Client: The target is an Asp23/Gls24 family envelope stress response protein from Bacillaceae, possibly just one domain of it. My starting design is a 71-residue minibinder.

Target: MPIQLLEDGHLHIKEKVIIDLIYFSLQKHYPYIKPYSEWKKRVRNSLNPNEKYGILVEVKKETLELDVSLSILYGTDIRYLSNKVQHFIKNEIEKCTGFVVERVGIKIEDVHFDD

Starting binder: NKPKEYVLLIFVDEDEDDVDSIYDLIREYISIARAVAKSGKNLKAFQKLNRKQEKLKKSGKKIGEIKVTLN

Structure prediction before any mutation:
């Protein structure tokens, strides 16, 4: 569980909250991309509990390392989108939580078509 | 000599799927928890949110957990 030391106490935010923050912020700001696992509709109950929606959060010392697997809309500029999403996720998480994000890995696993 | 610990369990209604509402809820809870950890202020707001969340615990789905430990 990631911990942030502050003036009068410690803040602990469960990894699942960080995963959900990433997921919903992407849904709000990048509706043409989807987390990979949701798009594939795989069985999730037997998988790593620190991974949901194709989003993995790892705590390294006092920083976060994030890995996000996505399904993108056909015709999207992958290189441009990946750079924008990386910066967006880093800034959003650092702004909202105060945790330092050391790395955001983006992996394009699949391509989907608009329904 | 023991630090005080406050836990906020984050619940939404079972059928809640409004992205903006869930996103705003998570951000609000984190913001209040950070304020409590920074200065001890807003503890009443934090406790009020905790009471609201306890009502949702029976009928809702858990989406997360935030903990504040005060010195």
């Amino acid at each position: 569980m990631p911990i942030q030391l502050l003036e009068d106490g410690h803040l602990h935010i469960k990894e699942k909250v960080i995963i959900d923050l990433i997921y919903f912020s992407l849904q709000k700001h990048y509706p043409y991309i989807k987390p990979y696992s949701e798009w594939k509709k795989r069985v999730r109950n037997s998988l790593n509990p620190n991974e949901k929606y194709g989003i993995l959060v790892e705590v390294k010392k006092e920083t976060l390392e994030l890995d996000v697997s996505l399904s993108i809309l056909y015709g999207t500029d992958i290189r441009y989108l990946s750079n924008k999403v990386q910066h967006f996720i880093k800034n959003e998480i650092e702004k909202c939580t105060g945790f330092v994000v050391e790395r955001v890995g983006i992996k394009i696993e699949d391509v989907h078509f608009d329904d | 000599n023991k630090p005080k610990e406050y836990v906020l369990l984050i619940f939404v209604d079972e059928d809640e799927d409004d992205v903006d509402s869930i996103y705003d809820l998570i951000r609000e809870y984190i913001s209040i928890a950070r304020a409590v950890a920074k200065s001890g202020k807003n503890l009443k707001a934090f406790q009020k949110l905790n009471r609201k969340q306890e009502k949702l615990k029976k009928s809702g789905k858990k989406i997360g957990e935030i903990k504040v430990t005060l010195n």

Where does the binder sit?

Consultant: Its first helix lies against a helical face that includes the target's L21, F24 and K28, reaching toward the target's T97 and L11. Its second strand pairs with the target's backbone from D8 to K14. Every structure and binding effect I describe is a computational prediction rather than a measurement.

Client: All my swaps are in the binder, each variant built on the current lead. How does R34E/K38E/I66L compare with the starting design in affinity?

Consultant: It is predicted to fall short. The binder's R34, in the helix, touches the target's L11 and T97 and hydrogen bonds to the backbone of K95 and T97. Glutamate cannot donate those bonds, which is a plausible cause. E38 keeps the old contacts, and L66 in the strand meets the target's I13 and V17.

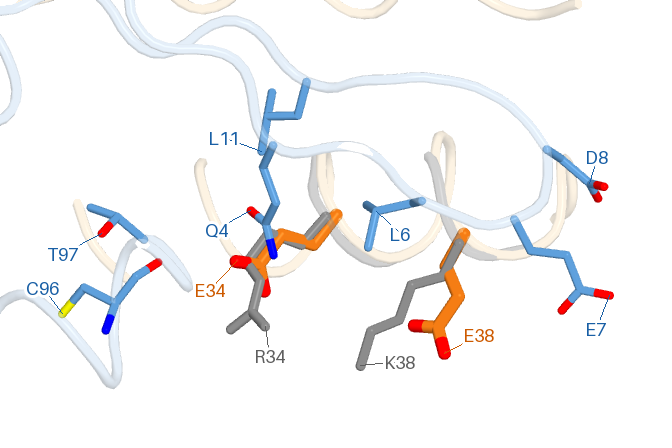
R34E and K38E near the target's L6, L11 and T97, with old side chains gray, new ones orange and target residues blue. Each close-up shows one of several predicted models, with close polar atoms joined by dashes; some don't hold up in repeat predictions, and the text doesn't count them.

Client: Does binding get worse or better with I22F/G40N/E65V?

Consultant: Most likely neither, by prediction, so the start remains the current lead. The binder's F22 rests against the target's F24 as isoleucine does, and V65 preserves the strand pairing with the target's K14. A backbone bond to the target's D8 appears at binder N40, while another disappears at binder K38.

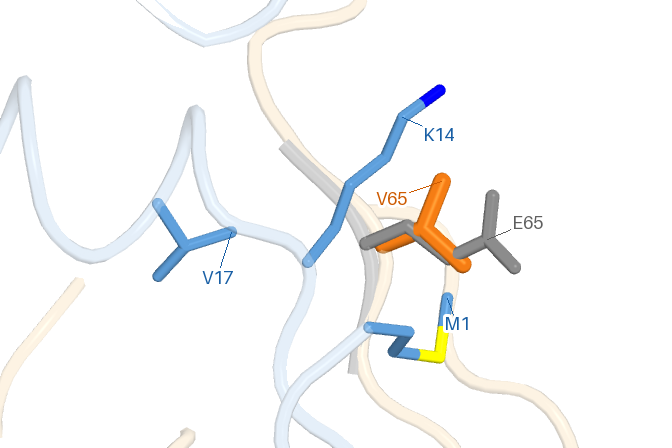
E65V beside the target's M1, K14 and V17.

Client: Is F11V/D20T/I63L worse at binding than the current lead?

Consultant: No, it is predicted to be better, and it becomes the current lead. In the binder's helix, T20 replaces a salt bridge to the target's K28 with a hydrogen bond. L63 loses a backbone bond to the target's K16, and position 11 has no lasting contact either way. The contacts don't readily explain the gain.

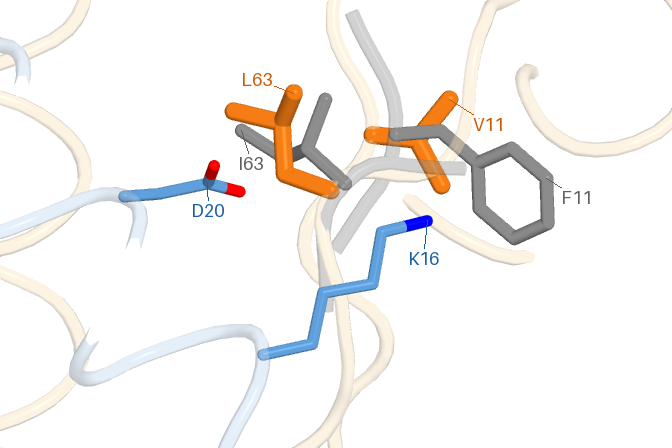
I63L and F11V, with the target's K16 and D20.

Client: How does D18N/S21T/I22V/E65I compare?

Consultant: It outperforms the current lead in the predictions and takes its place. The binder's V22 still meets the target's F24, I65 keeps the backbone pairing with the target's K14, and positions 18 and 21 stay off the interface. Isoleucine's branched side chain suits a strand, which may help, but no single swap can take the credit.

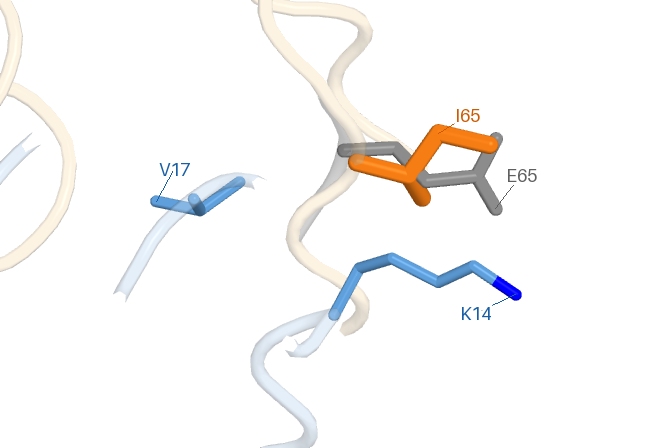
E65I beside the target's K14 and V17.

Client: Is binding worse or better with T20D/Y23M/L63Q?

Consultant: Worse, most likely, going by the model. The binder's Y23 spreads over the target's L21, F24, S25, K28 and H29 and hydrogen bonds to E92. Methionine, with no ring or hydroxyl, keeps only the target's F24, S25 and K28. The binder's D20 restores the salt bridge, evidently without compensating, and Q63 only grazes the target's K16.

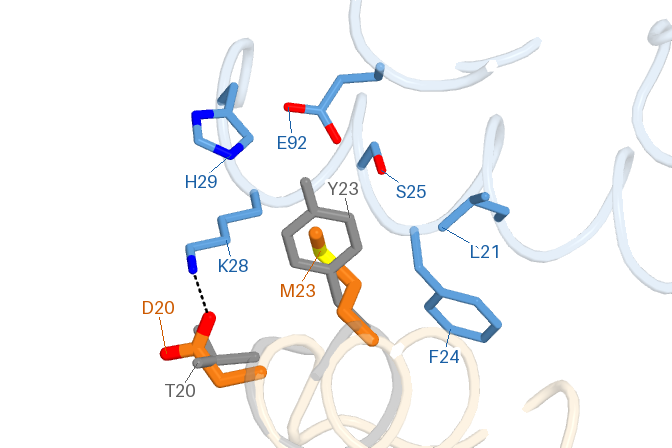
Y23M and T20D among the target's L21, F24, K28 and E92.

Client: Is Y23F/I30M/A33N/L63K worse than the current lead?

Consultant: Yes, far worse by prediction. The model finds no reliable placement for the binder, so I can't describe new contacts. Phenylalanine lacks the hydroxyl that bonds to the target's E92, and the binder's I30 normally nestles against the target's I13 and T97. Either change could matter, as could the other two.

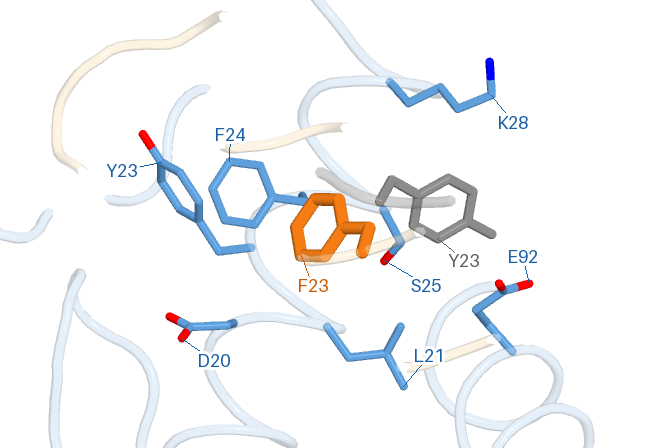
Y23F laid onto the earlier design's pose, near the target's F24, K28 and E92.

Client: How does T20S/N42T compare in affinity?

Consultant: Its predicted affinity closely matches that of the current lead, which stays. The binder's S20 touches the target's K28 without threonine's hydrogen bond, while the binder's D24 picks up a salt bridge to that lysine. Loop position 42 remains away from the target. That particular hydrogen bond seems replaceable.

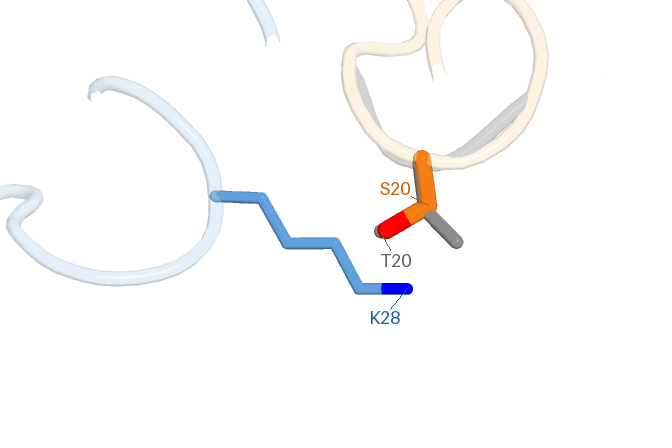
T20S next to the target's K28.

Client: Does binding get worse or better with I26L/V36H/I65L/L70Y?

Consultant: Most likely worse, as computed. The binder's L26 still meets the target's D20 and L21, and L65 still pairs with the target's K14. At the strand's end, Y70 settles against the target's D8 and G9, but the binder's N71 loses its hold on D8. H36 has no lasting contact. Fraying of the strand pairing or leucine's different shape might be responsible.

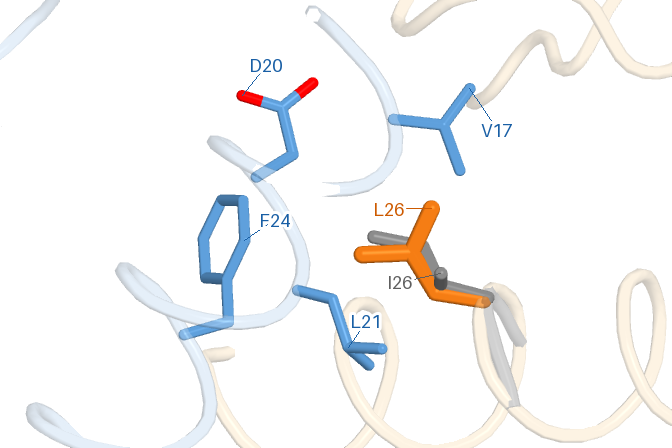
I26L among the target's V17, D20, L21 and F24.

Client: Is L25K/K62G worse at binding?

Consultant: No, the prediction is better, and this is now the current lead. Helix position 25 makes no lasting target contact, and G62 gives up a backbone bond to the target's K16. Elsewhere, the binder's E14 gains a hydrogen bond to the target's Y53, and I65 leans on the target's K14. Any benefit seems indirect, perhaps from removing a positive charge near the target's K16.

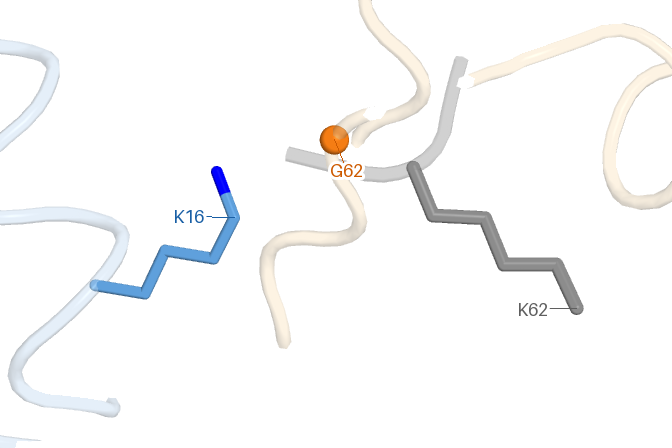
K62G beside the target's K16.

Client: How does Y23Q/S39A/L63M/K67N compare with that lead?

Consultant: It falls far short in the predictions. The binder's Q23 hydrogen bonds to the target's S25, K28 and E92, but loses the ring's contact with L21 and H29. Extra polar bonds apparently cannot replace that broad surface. N67 also loses its side-chain contact with the target's H12, while positions 39 and 63 remain marginal.

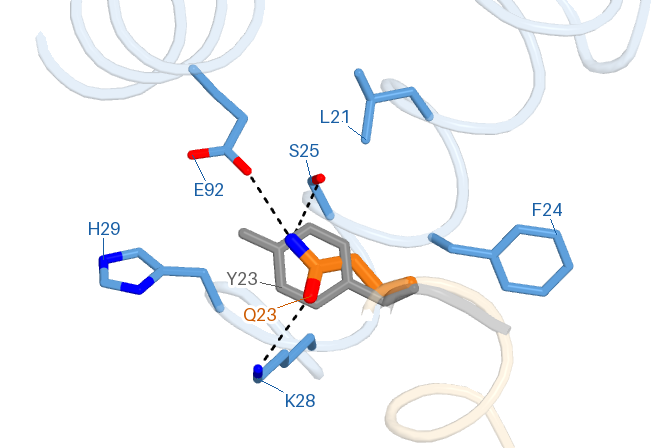
Y23Q among the target's L21, F24, S25, K28, H29 and E92.

Client: Is binding worse or better with T20D/V22I/I65K?

Consultant: Worse, most likely, according to the model. The binder's K65 loses the backbone pairing with the target's K14, possibly because two lysines repel. I22 keeps its contact with the target's F24. D20 regains the salt bridge to the target's K28, but again belongs to a variant with weaker predicted binding.

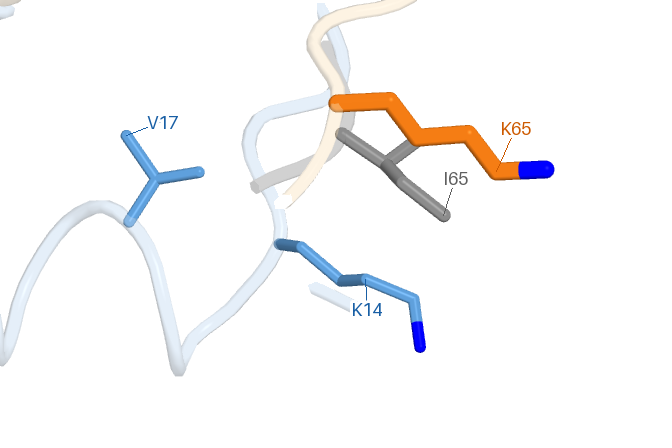
I65K beside the target's K14 and V17.

Client: Is I26V/V68I/L70F worse than the current lead?

Consultant: Yes, predicted binding is much worse. The binder's I26 spans the target's D20 and L21, whereas valine, one carbon shorter, reaches only L21. In the strand, I68 remains peripheral and F70 touches the target's D8. An underfilled spot beneath the helix is a reasonable suspect, though the binder's R27 also ends up near the target's like-charged K95.

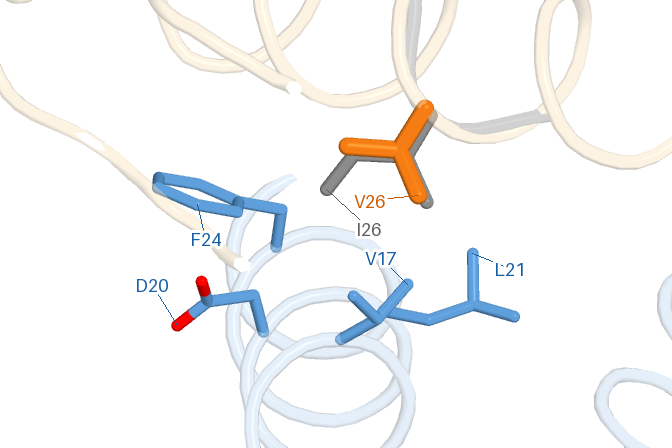
I26V among the target's V17, D20, L21 and F24.

Client: How does Y23Q/I26V compare?

Consultant: It falls well below the current lead in modelled affinity. The binder's Q23 again forms polar bonds while losing the target's L21 and H29, and V26 again loses the target's D20. Both positions normally touch the target's L21, so I infer that the pair strips away much of its hydrophobic cover.

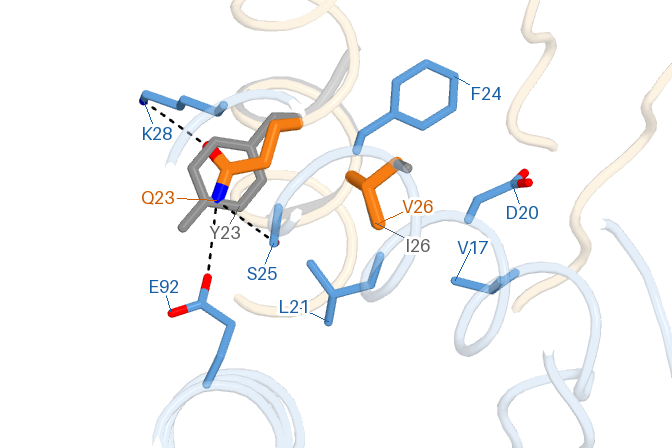
Y23Q and I26V near the target's D20, L21, F24 and E92.

Client: Does binding get worse or better with V22D/R34L/I65D/N71Y?

Consultant: Far worse, most likely, on these predictions. The binder's L34 keeps the target's L11 but loses T97 and its backbone bond. D22 puts a charge against the target's nonpolar F24, and D65 keeps only backbone pairing with the target's K14. Y71 adds contacts with the target's G9 and H10, apparently too little to offset the rest.

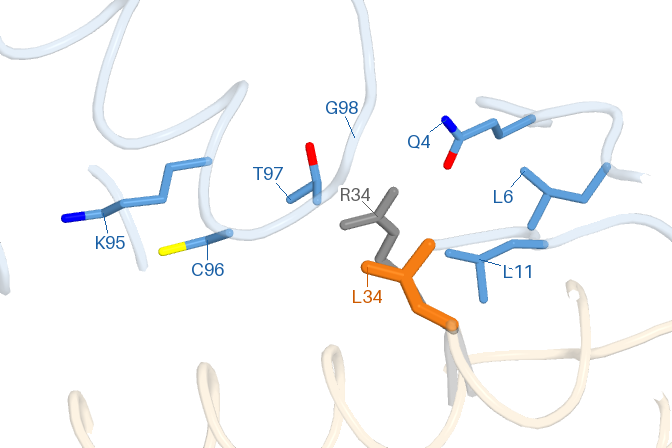
R34L near the target's L11, K95 and T97.

Client: Is I26A/R34F/G62N worse at binding?

Consultant: Yes, much worse in the model. The binder's A26 retains only the target's L21. F34 lies against the target's L6 and L11, but a phenyl ring cannot hydrogen bond to T97. N62 recovers a backbone bond to the target's K16, which suggests that this bond counts for less than the helix contacts.

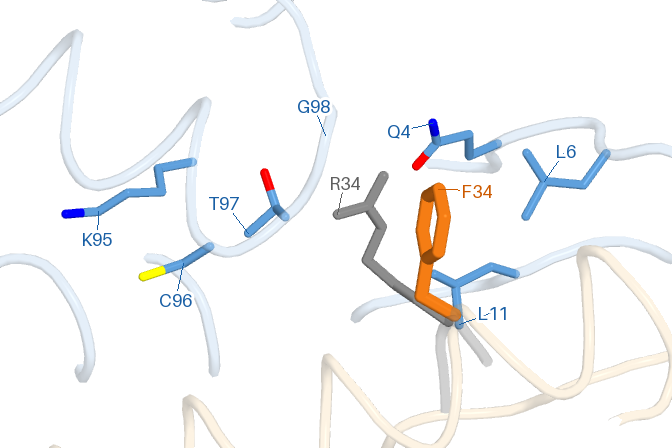
R34F near the target's L6, L11 and T97.

Client: How does A33E/R34K/I66V/N71D compare in affinity?

Consultant: It is predicted to fall far short, with no trustworthy bound arrangement to inspect. Lysine keeps the charge at binder position 34 but lacks arginine's broad hydrogen-bonding tip. E33 adds charge near the target's L11, and D71 does so beside the target's acidic D8. I can't separate these possible causes from each other or from I66V.

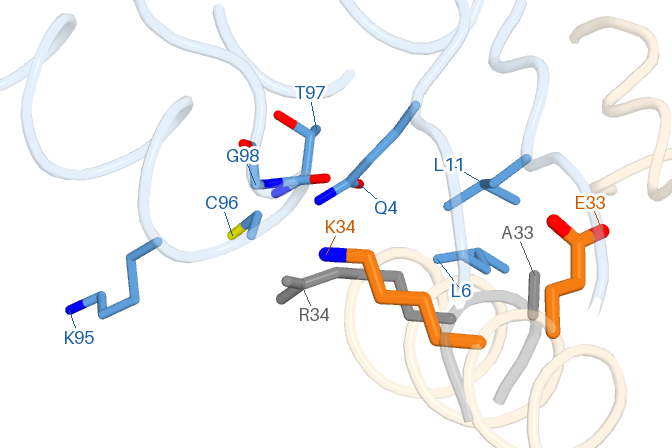
R34K and A33E near the target's L6, L11 and T97.

Client: Is binding worse or better with E14P/Y23F/I30L?

Consultant: Considerably worse, most likely, as modelled. The binder's F23 keeps much of the ring contact but loses the target's H29 and E92, hinting that the hydroxyl matters. L30 trades the target's V17 and T97 for C96, and the binder's R34 loses its bond to T97. In the loop, P14 gives up the bond to the target's Y53.

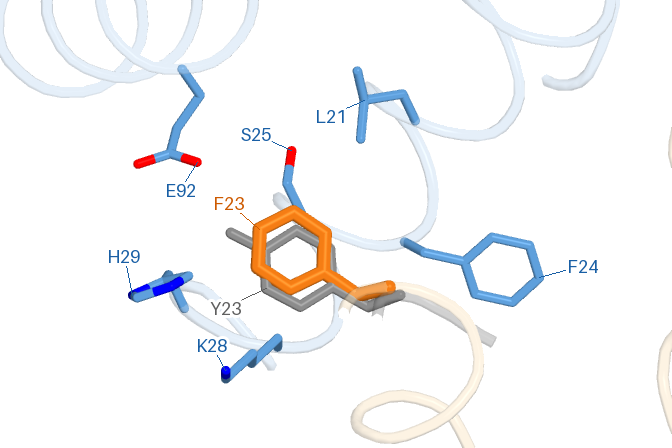
Y23F among the target's L21, F24, H29 and E92.

Client: Is V19A/R27E/G62P/L70I worse than the current lead?

Consultant: Yes, it is predicted to be far worse. The binder's V19 touches the target's F24, Q27 and K28, but alanine reaches only Q27. E27 still meets the target's C96, though it may bring negative charge toward the target's E92. P62 loses a faint contact and could strain the strand, while I70 stays peripheral.

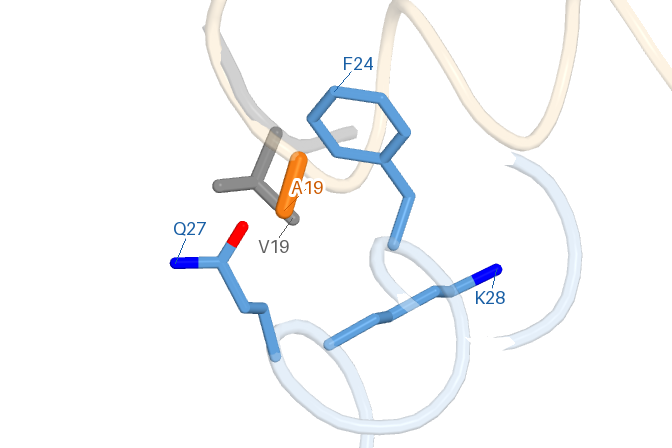
V19A beside the target's F24, Q27 and K28.

Client: How does V22I/I26V compare?

Consultant: It falls far short in predicted affinity. The binder's I22 still meets the target's F24, while V26 once more loses the target's D20. Isoleucine at 22 appears in earlier leads, whereas every variant with I26V drops sharply. That points toward the shortened side chain at 26, although the swap never appears alone.

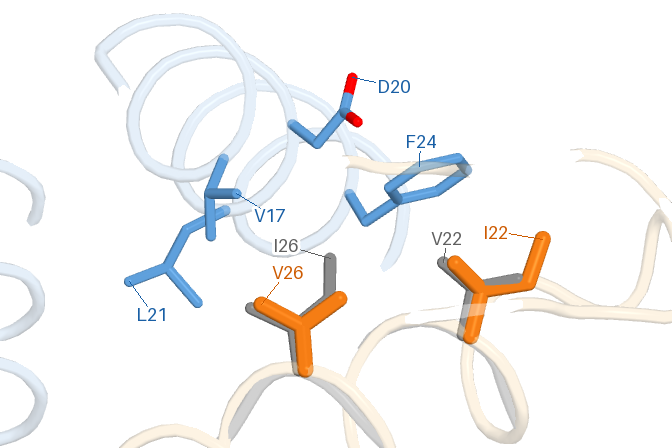
I26V and V22I among the target's V17, D20, L21 and F24.

Client: Which design comes out best overall?

Consultant: The lead established by L25K/K62G, which also carries F11V/D20T/I63L and D18N/S21T/I22V/E65I. It is predicted to bind far better than the start, and its modelled interface is confident.

Final binder: NKPKEYVLLIVVDEDEDNVTTVYDKIREYISIARAVAKSGKNLKAFQKLNRKQEKLKKSGKGLGIIKVTLN

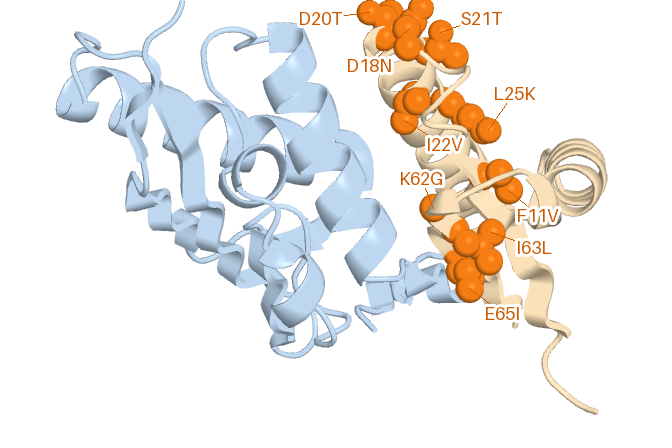
The whole final complex, with the target pale blue, the binder pale orange and side chains that differ from the start as orange spheres.

Client: What does this target want from a binder?

Consultant: The predictions favor preserving the helix face, with the caveat that swaps always come in groups. Binder position 23 prefers tyrosine, with a ring for the target's L21 and F24 and a hydroxyl for its E92. Position 26 prefers isoleucine against the target's D20 and L21, and position 34 prefers arginine to reach the backbone of the target's T97. Valines at 19 and 22 and isoleucine at 30 complete the hydrophobic face, while threonine or serine suits position 20.

They also favor continuous backbone pairing through binder positions 65, 67, 69 and 71, with a branched, nonpolar residue such as isoleucine at 65. They argue against shrinking 19 or 26, replacing Y23 or R34, and putting charge at 22 or swapping I65 for a charged residue. Extra hydrogen bonds or salt bridges do not appear to make up for losing that close fit.